Client: My target is a winged helix-turn-helix domain-containing protein from Legionella, possibly just one domain of it: MKKKNSPDSLGNPPKNSQGYSNLKPNQRARILKAFKINPRLSTFTLRKMGIVSPAPRIGELREFHEIDTEWTDEADENGVMHHIALYVYYGKKSDLEGN

My starting binder is a nanobody: EVQLVESGGGLVQAGGSLRLSCAASGFTVSDDVMYWYRQAPGKEREWVAAIRPNGRTTYADSVKGRFTISRDNSKNTVYLQMNSLKPEDTAVYYCNVLYKLSPSHTTDYWGQGTQVTVSS

Structure prediction before any mutation:
Amino acid sequence: MKKKNSPDSLGNPPKNSQGYSNLKPNQRARILKAFKINPRLSTFTLRKMGIVSPAPRIGELREFHEIDTEWTDEADENGVMHHIALYVYYGKKSDLEGN
Amino acid sequence: EVQLVESGGGLVQAGGSLRLSCAASGFTVSDDVMYWYRQAPGKEREWVAAIRPNGRTTYADSVKGRFTISRDNSKNTVYLQMNSLKPEDTAVYYCNVLYKLSPSHTTDYWGQGTQVTVSS
Repeated sequence: MKKKNSPDSLGNPPKNSQGYSNLKPNQRARILKAFKINPRLSTFTLRKMGIVSPAPRIGELREFHEIDTEWTDEADENGVMHHIALYVYYGKKSDLEGN
Repeated sequence: EVQLVESGGGLVQAGGSLRLSCAASGFTVSDDVMYWYRQAPGKEREWVAAIRPNGRTTYADSVKGRFTISRDNSKNTVYLQMNSLKPEDTAVYYCNVLYKLSPSHTTDYWGQGTQVTVSS
């Protein structure tokens, strides 16, 4: 069921509207906040949070943050097991001191 | 087969110190990332500290400068030295390993937890 939207000035219908919480800068901030609670977030967890494309957002965060990708098994919403990415957060690159 | 057993929790007054221990079996503590998490009543479990195989450590902002994670490879044990304790540090503290079963498969193991209570 589609919600009706006004077409843009180029004649294309607008894509479905997203709330302000789904903008890319807001998505990156939400991922960082989630990492402070749990430094390991799977692709499925990120998608449940509304991060539609986790890999690009993680790639953007890697500029200033140390994040590894591991692989784990996790069930989807239908109980089917998948071998998926688990993103592991180690902190800001500027905070990795004092071994 | 992997097991983690925490100890060293207890009741302590604000400003005091405690050292938690996590004795590991079934793997070598220097081979995998080891973590401390904590959970206060009515709150979500939160990350506290991590130590990587290469020895680098990271800390949650709320504990930086007060807590130190370390390990003793000869005892296969990870520690959390907690100084300048505050009532808000009251929680069950959990040891955790992000265990690499194979190069392409990683999973968690958790200890049972040890209670830390900081009275004002």

Where does it sit?

Consultant: It lies across the target's strands and an adjoining loop, using all three CDRs and some framework residues. Numbering is sequential along each chain and follows no antibody scheme. Every structure and outcome here is a computed prediction, with no experimental confirmation.

Client: The binder's Asp108, in CDR3, forms a salt bridge with target Arg40. Does Asp108 to His leave binding intact?

Consultant: No, it is predicted to impair binding severely, and no reliable pose emerges. Mostly neutral histidine probably cannot replace a carboxylate against the positive arginine.

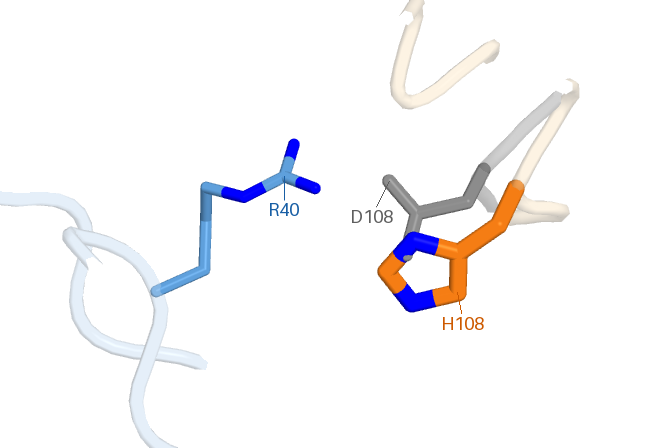
Asp108 to His, laid onto the earlier pose, with the old side chain gray, the new one orange and target Arg40 blue. In every panel, a dashed line is a polar contact in that particular model; the description keeps to bonds found in a majority of the models.

Client: Would ordering Asp108 to Trp, at that same salt bridge, give me a better binder?

Consultant: No, a far worse one is expected, with no dependable placement. The indole lacks the charge and may be too bulky.

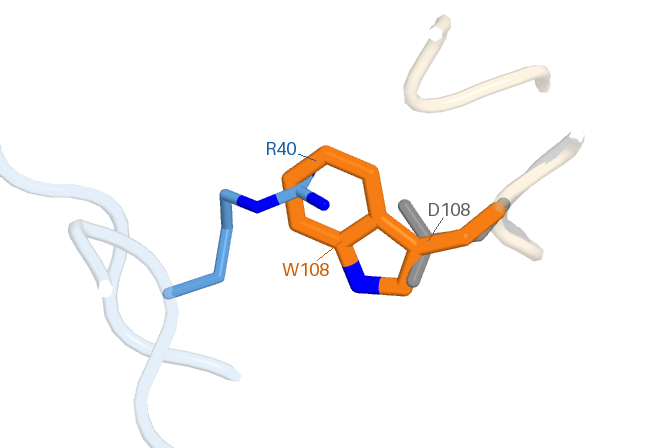
Asp108 to Trp near target Arg40, overlaid on the earlier pose.

Client: Leu98 in CDR3 rests against target Arg40 and Val88. If Leu98 to Gln were built, would it beat the current lead?

Consultant: Probably not; it is predicted to fall far short. Its pose is uncertain, but a polar amide plausibly suits valine and the arginine's hydrocarbon stem poorly.

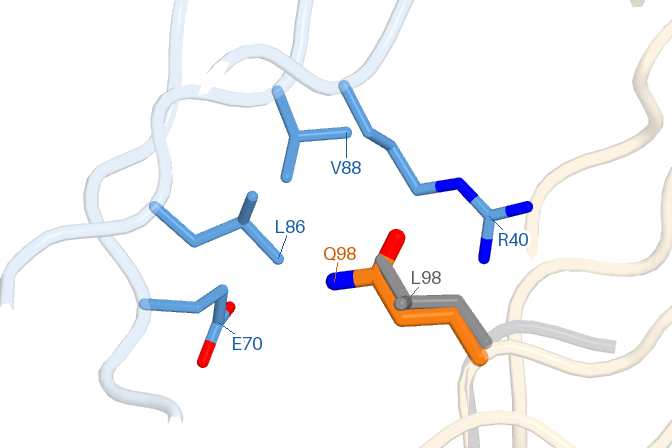
Leu98 to Gln among target Arg40, Glu70, Leu86 and Val88.

Client: Does Asp108 to Gly, removing the side chain that pairs with target Arg40, preserve binding?

Consultant: No, modelled binding drops sharply, and the nanobody has no settled position. Glycine adds no bulk, which suggests that losing the arginine's partner is costly in itself.

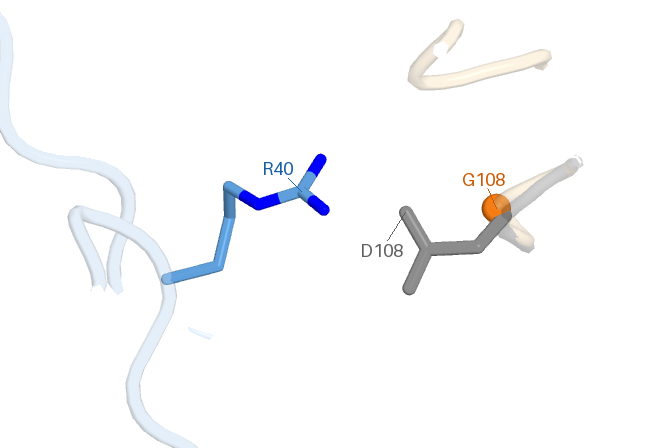
Asp108 to Gly beside target Arg40, placed on the earlier pose.

Client: Would Asp108 to Leu, again opposite target Arg40, be a better binder to order?

Consultant: No, the prediction is far worse, without a trustworthy pose. Leucine branches like aspartate but cannot accept hydrogen bonds, so shape alone seems insufficient.

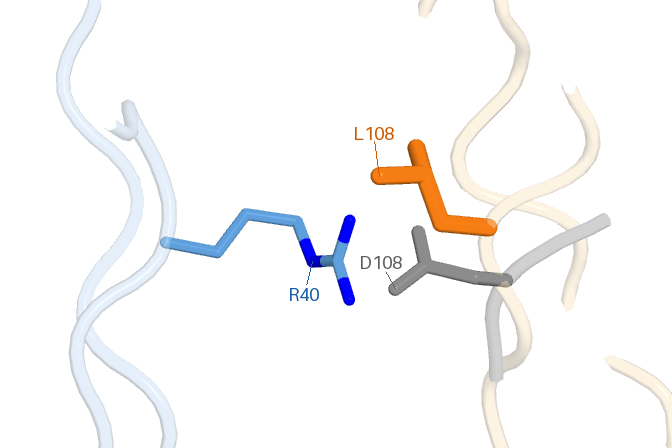
Asp108 to Leu facing target Arg40.

Client: Take Gly55 to Asp, Thr106 to Arg and Asp108 to Trp together. Gly55 in CDR2 has no steady contact, Thr106 in CDR3 hydrogen-bonds to target Glu70, Trp71 and Thr72, and Asp108 pairs with Arg40. Would that variant beat the current lead?

Consultant: Probably not; it is computed to fall far short, with no clear pose. Trp108 is damaging alone and could explain this, so the other substitutions cannot be judged.

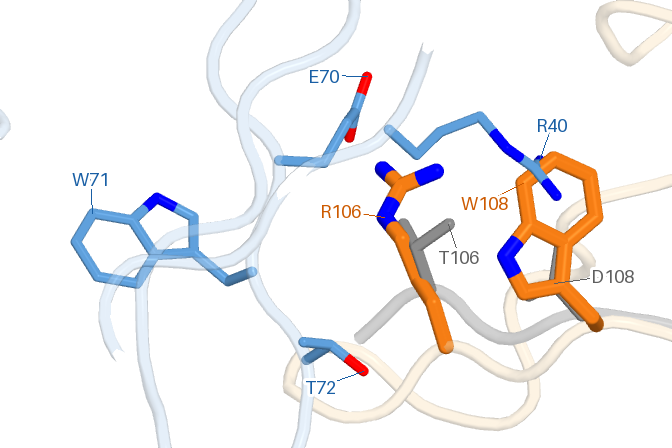
Thr106 to Arg and Asp108 to Trp on the earlier pose, with target Arg40, Glu70, Trp71 and Thr72.

Client: Tyr35 in CDR1 lies against target Pro39 and Arg40. Does Tyr35 to Phe leave binding intact?

Consultant: No, it impairs predicted binding. The ring now meets target Arg40, Val88 and Tyr90 but leaves Pro39. Binder Leu98 also loses its packing with Arg40, and binder His105 its packing with Asp73. The hydroxyl may help hold the ring in register.

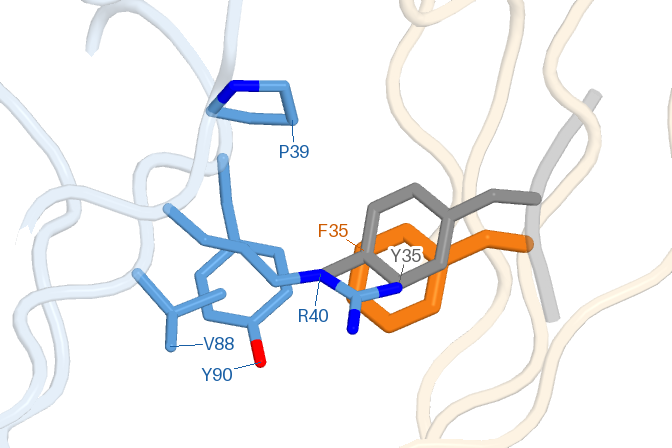
Tyr35 to Phe with target Pro39, Arg40, Val88 and Tyr90.

Client: Would ordering Asp108 to Thr improve on the salt bridge to target Arg40?

Consultant: No, expect a far worse binder, with its position unresolved. Threonine is polar, but uncharged and perhaps too short to engage the arginine.

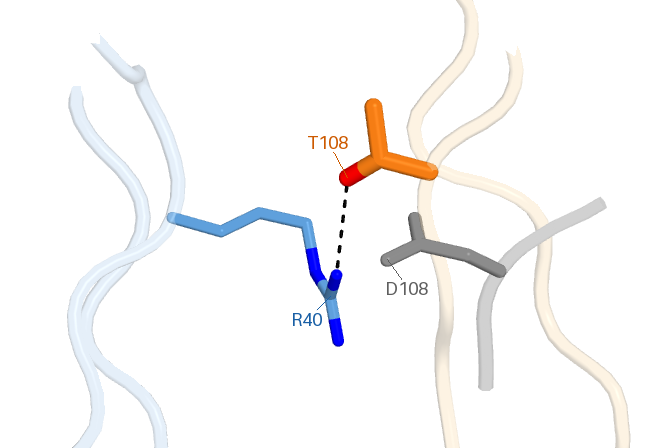
Asp108 to Thr next to target Arg40.

Client: Suppose Tyr35 to Leu were built, replacing the ring against target Pro39 and Arg40. Would it beat the current lead?

Consultant: Probably not; predicted binding falls far short, and no convincing complex forms. Since phenylalanine costs less, a flat aromatic surface seems important here.

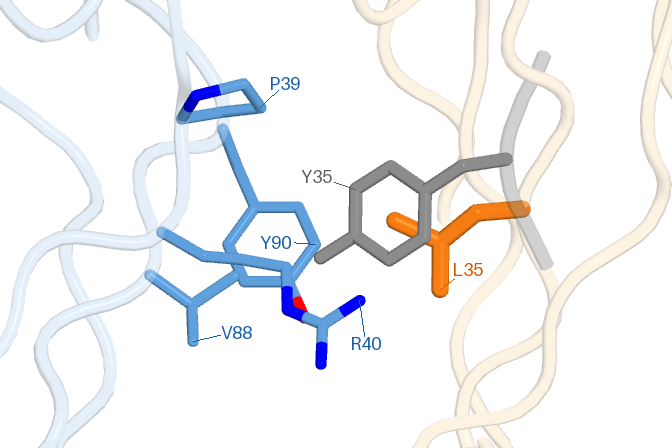
Tyr35 to Leu amid target Pro39, Arg40, Val88 and Tyr90.

Client: Binder Thr106 hydrogen-bonds to target Glu70, and through its backbone to Trp71 and Thr72. Does Thr106 to Val leave binding intact?

Consultant: Yes, and it improves predicted binding, so this becomes the current lead. Valine keeps both backbone bonds and packs against Glu70. Binder Arg56 gains contact with target Leu96, while His105 loses its hydrogen bond to target Asp73. Valine favors an extended backbone, which probably suits pairing with the target's strand and makes the hydroxyl dispensable.

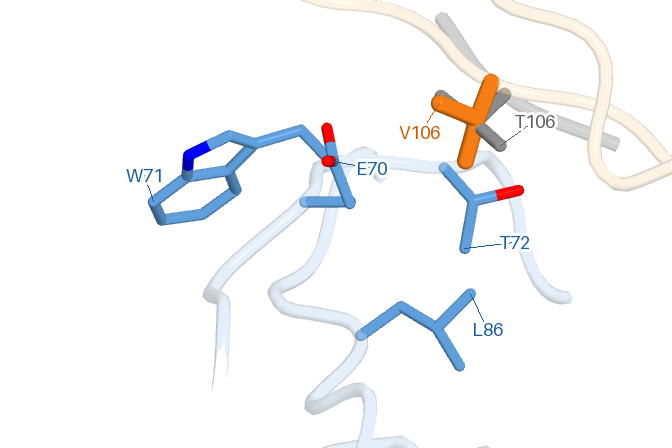
Thr106 to Val with target Glu70, Trp71, Thr72 and Leu86.

Client: On that lead, consider Thr58 to Arg, Ser104 to Gly and Asp108 to Asn. Thr58 in CDR2 just grazes target Tyr90, the backbone of Ser104 in CDR3 bonds to target His83, and Asp108 pairs with Arg40. Would ordering this give me a better binder?

Consultant: Yes, a better one is predicted, and all three carry forward. Arg58 lies along target Tyr89 and Tyr90, Gly104 pairs backbone to backbone with Trp71, and Asn108 hydrogen-bonds to Arg40. Binder Trp47 and Leu98 pick up packing with target Lys36 and Val88, respectively. Asparagine apparently keeps enough of aspartate's geometry to hold the arginine, but this variant cannot assign credit to any one substitution.

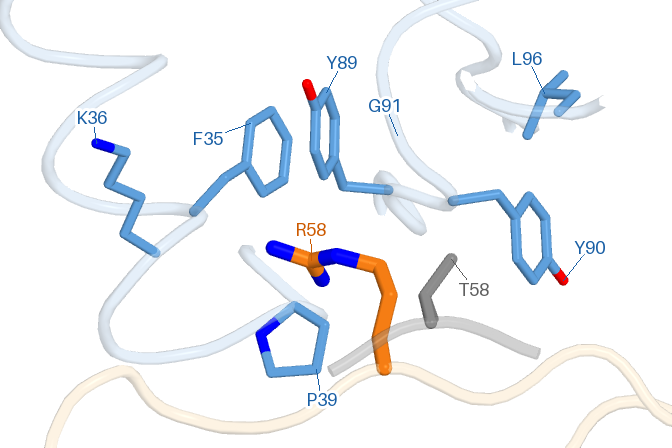
Thr58 to Arg with nearby target residues including Tyr89, Tyr90 and Gly91.

Client: Does Asn108 to Asp, at that hydrogen bond to target Arg40, keep binding intact?

Consultant: Yes, and modelled binding improves, making this the current lead. The salt bridge returns, so charge likely adds to what hydrogen bonding provides. Binder Tyr37 gains contact with target Asn38, and binder Arg58 with Gly91, while Trp47 trades its Lys36 contact for a backbone bond with target Ile37. The previous gain therefore probably comes from Arg58, Gly104 or both.

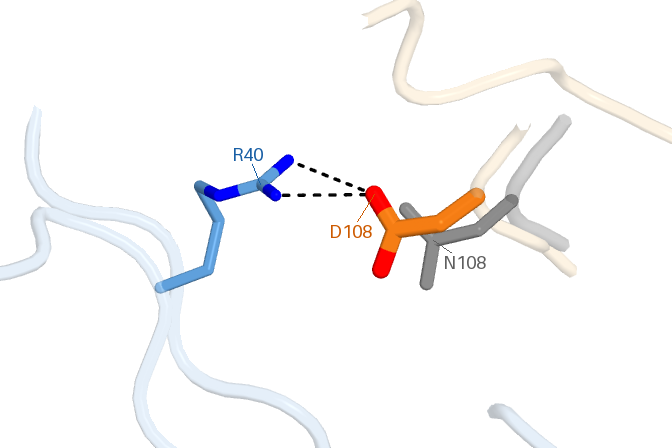
Asn108 to Asp opposite target Arg40.

Client: Binder Leu98 now nestles against target Arg40, Leu86 and Val88. If built, would Leu98 to His beat the current lead?

Consultant: Probably not; it is predicted to fall far short, with no reliable placement. As with glutamine, a polar group seems ill suited to this greasy patch.

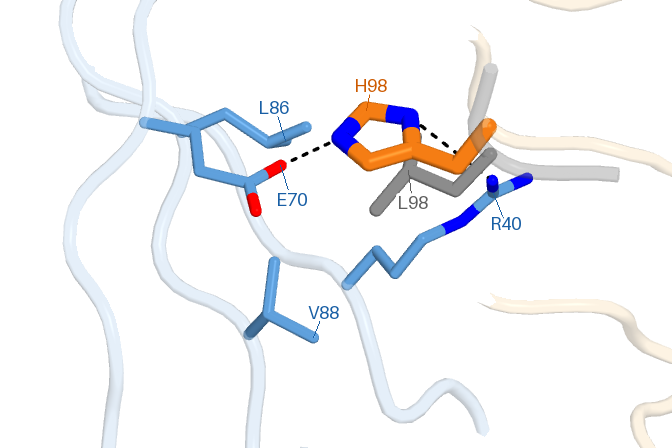
Leu98 to His with target Arg40, Glu70, Leu86 and Val88.

Client: In CDR2, Arg52 forms a salt bridge with target Glu66 and touches Tyr90. Arg56 touches target Leu96, and Arg58 lies along Tyr89 to Gly91, bonding to Tyr89's backbone. Would ordering Arg52 to Leu, Arg56 to Trp and Arg58 to Trp give me a better binder?

Consultant: No, a far worse one, by prediction. Leu52 still touches Tyr90, Trp56 meets Leu96, and Trp58 covers target Pro39, Tyr89 and Tyr90. The salt bridge and the bond to the backbone are gone, and packing apparently cannot compensate, though the blame cannot be divided.

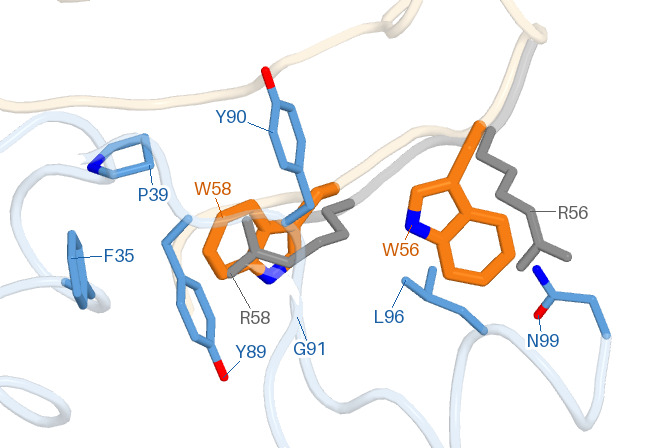
Arg58 to Trp and Arg56 to Trp, with target residues including Pro39, Tyr89, Tyr90 and Leu96.

Client: What about Arg58 to Asn, His105 to Arg and Thr107 to Val? Arg58 has those same contacts. In CDR3, His105 touches target Trp71 and again bonds to Asp73, while Thr107 brushes Thr72. Would this beat the current lead?

Consultant: Probably not; computed binding falls far short. Asn58 bonds to target Tyr90's backbone, Arg105 forms a salt bridge with Asp73 and touches His83, and Val107 has no steady contact. Binder Tyr37 and Leu98 lose packing with Asn38 and Val88, and Trp47 loses its bond to Ile37. Losing Arg58's long contact surface may contribute, but that is not isolated.

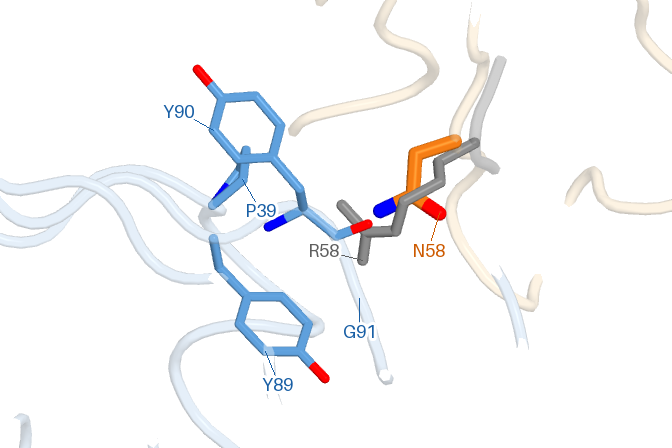
Arg58 to Asn near target Pro39, Tyr89, Tyr90 and Gly91.

Client: Does binding survive Leu98 to Gly, Val106 to Gln and Asp108 to Ser? Leu98 touches target Arg40, Leu86 and Val88, Val106 runs along Glu70 to Thr72, and Asp108 pairs with Arg40.

Consultant: No, it is predicted to suffer severely, leaving no credible pose. Removing both packing and charge around Arg40 is a plausible cause, though the three effects cannot be separated.

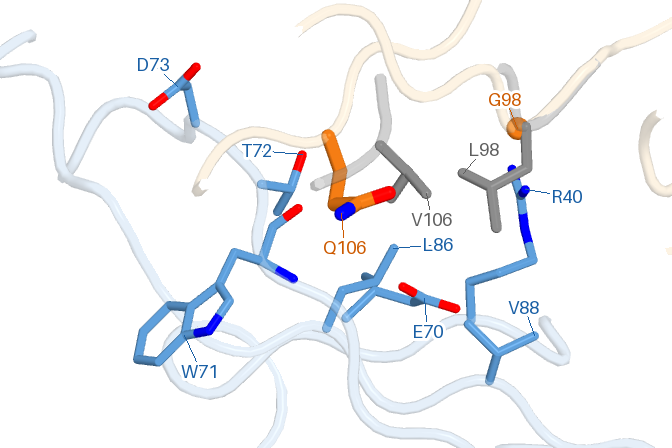
Val106 to Gln and Leu98 to Gly on the earlier pose, with target residues including Arg40, Glu70, Leu86 and Val88.

Client: Binder Arg52 pairs with target Glu66 and leans on Tyr90. Would ordering Arg52 to Lys give me a better binder?

Consultant: No, a far worse one is expected. Lysine keeps both contacts, and binder Arg56 even gains a salt bridge to Glu66, so the contacts do not explain the drop.

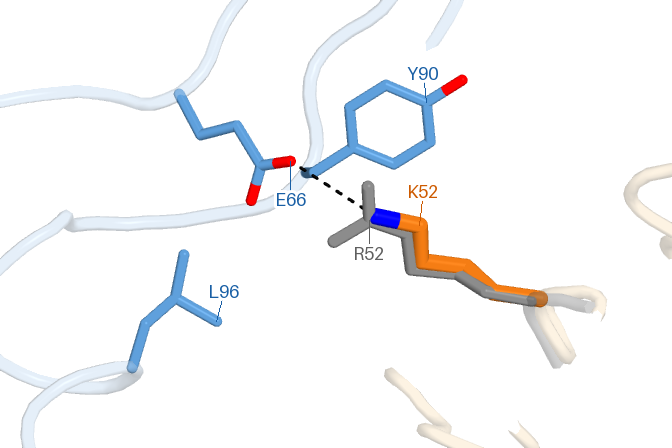
Arg52 to Lys with target Glu66, Tyr90 and Leu96.

Client: Which design is best overall?

Consultant: The one carrying Thr58 to Arg, Ser104 to Gly and Thr106 to Val, with Asp108 restored. It is predicted to bind far better than the start, with a confidently modelled interface: EVQLVESGGGLVQAGGSLRLSCAASGFTVSDDVMYWYRQAPGKEREWVAAIRPNGRTRYADSVKGRFTISRDNSKNTVYLQMNSLKPEDTAVYYCNVLYKLSPGHVTDYWGQGTQVTVSS

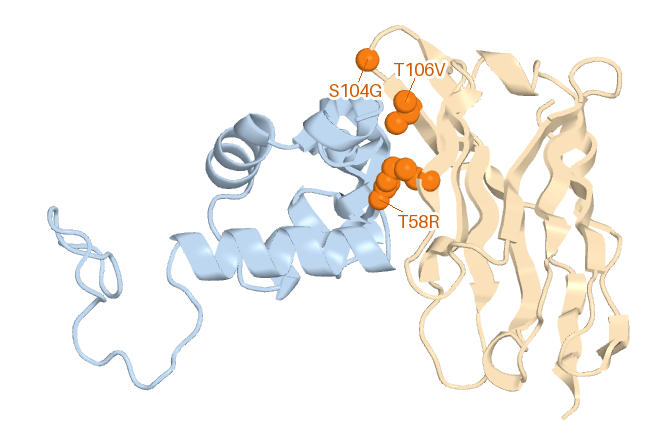
The final complex, with the target pale blue, the binder pale orange and side chains that differ from the start as orange spheres.

Client: So what does this target want from a binder?

Consultant: The predictions favor surrounding target Arg40 with a carboxylate at binder position 108, leucine at 98 and tyrosine at 35, supported by hydrogen bonds from binder Tyr37 and Asn96. They favor valine at 106, whose backbone pairs with target Trp71, as does that of Gly104. In CDR2, they favor arginine at 52 against target Glu66 and Tyr90, and probably arginine at 58 along Tyr89 to Gly91, though Arg58 and Gly104 only enter together.

They argue against polar residues at 98, replacing the tyrosine at 35, lysine at 52, and making all three CDR2 arginines hydrophobic at once. At 108, asparagine is the only alternative seen to be tolerated, alongside other substitutions, and aspartate is still predicted to bind better.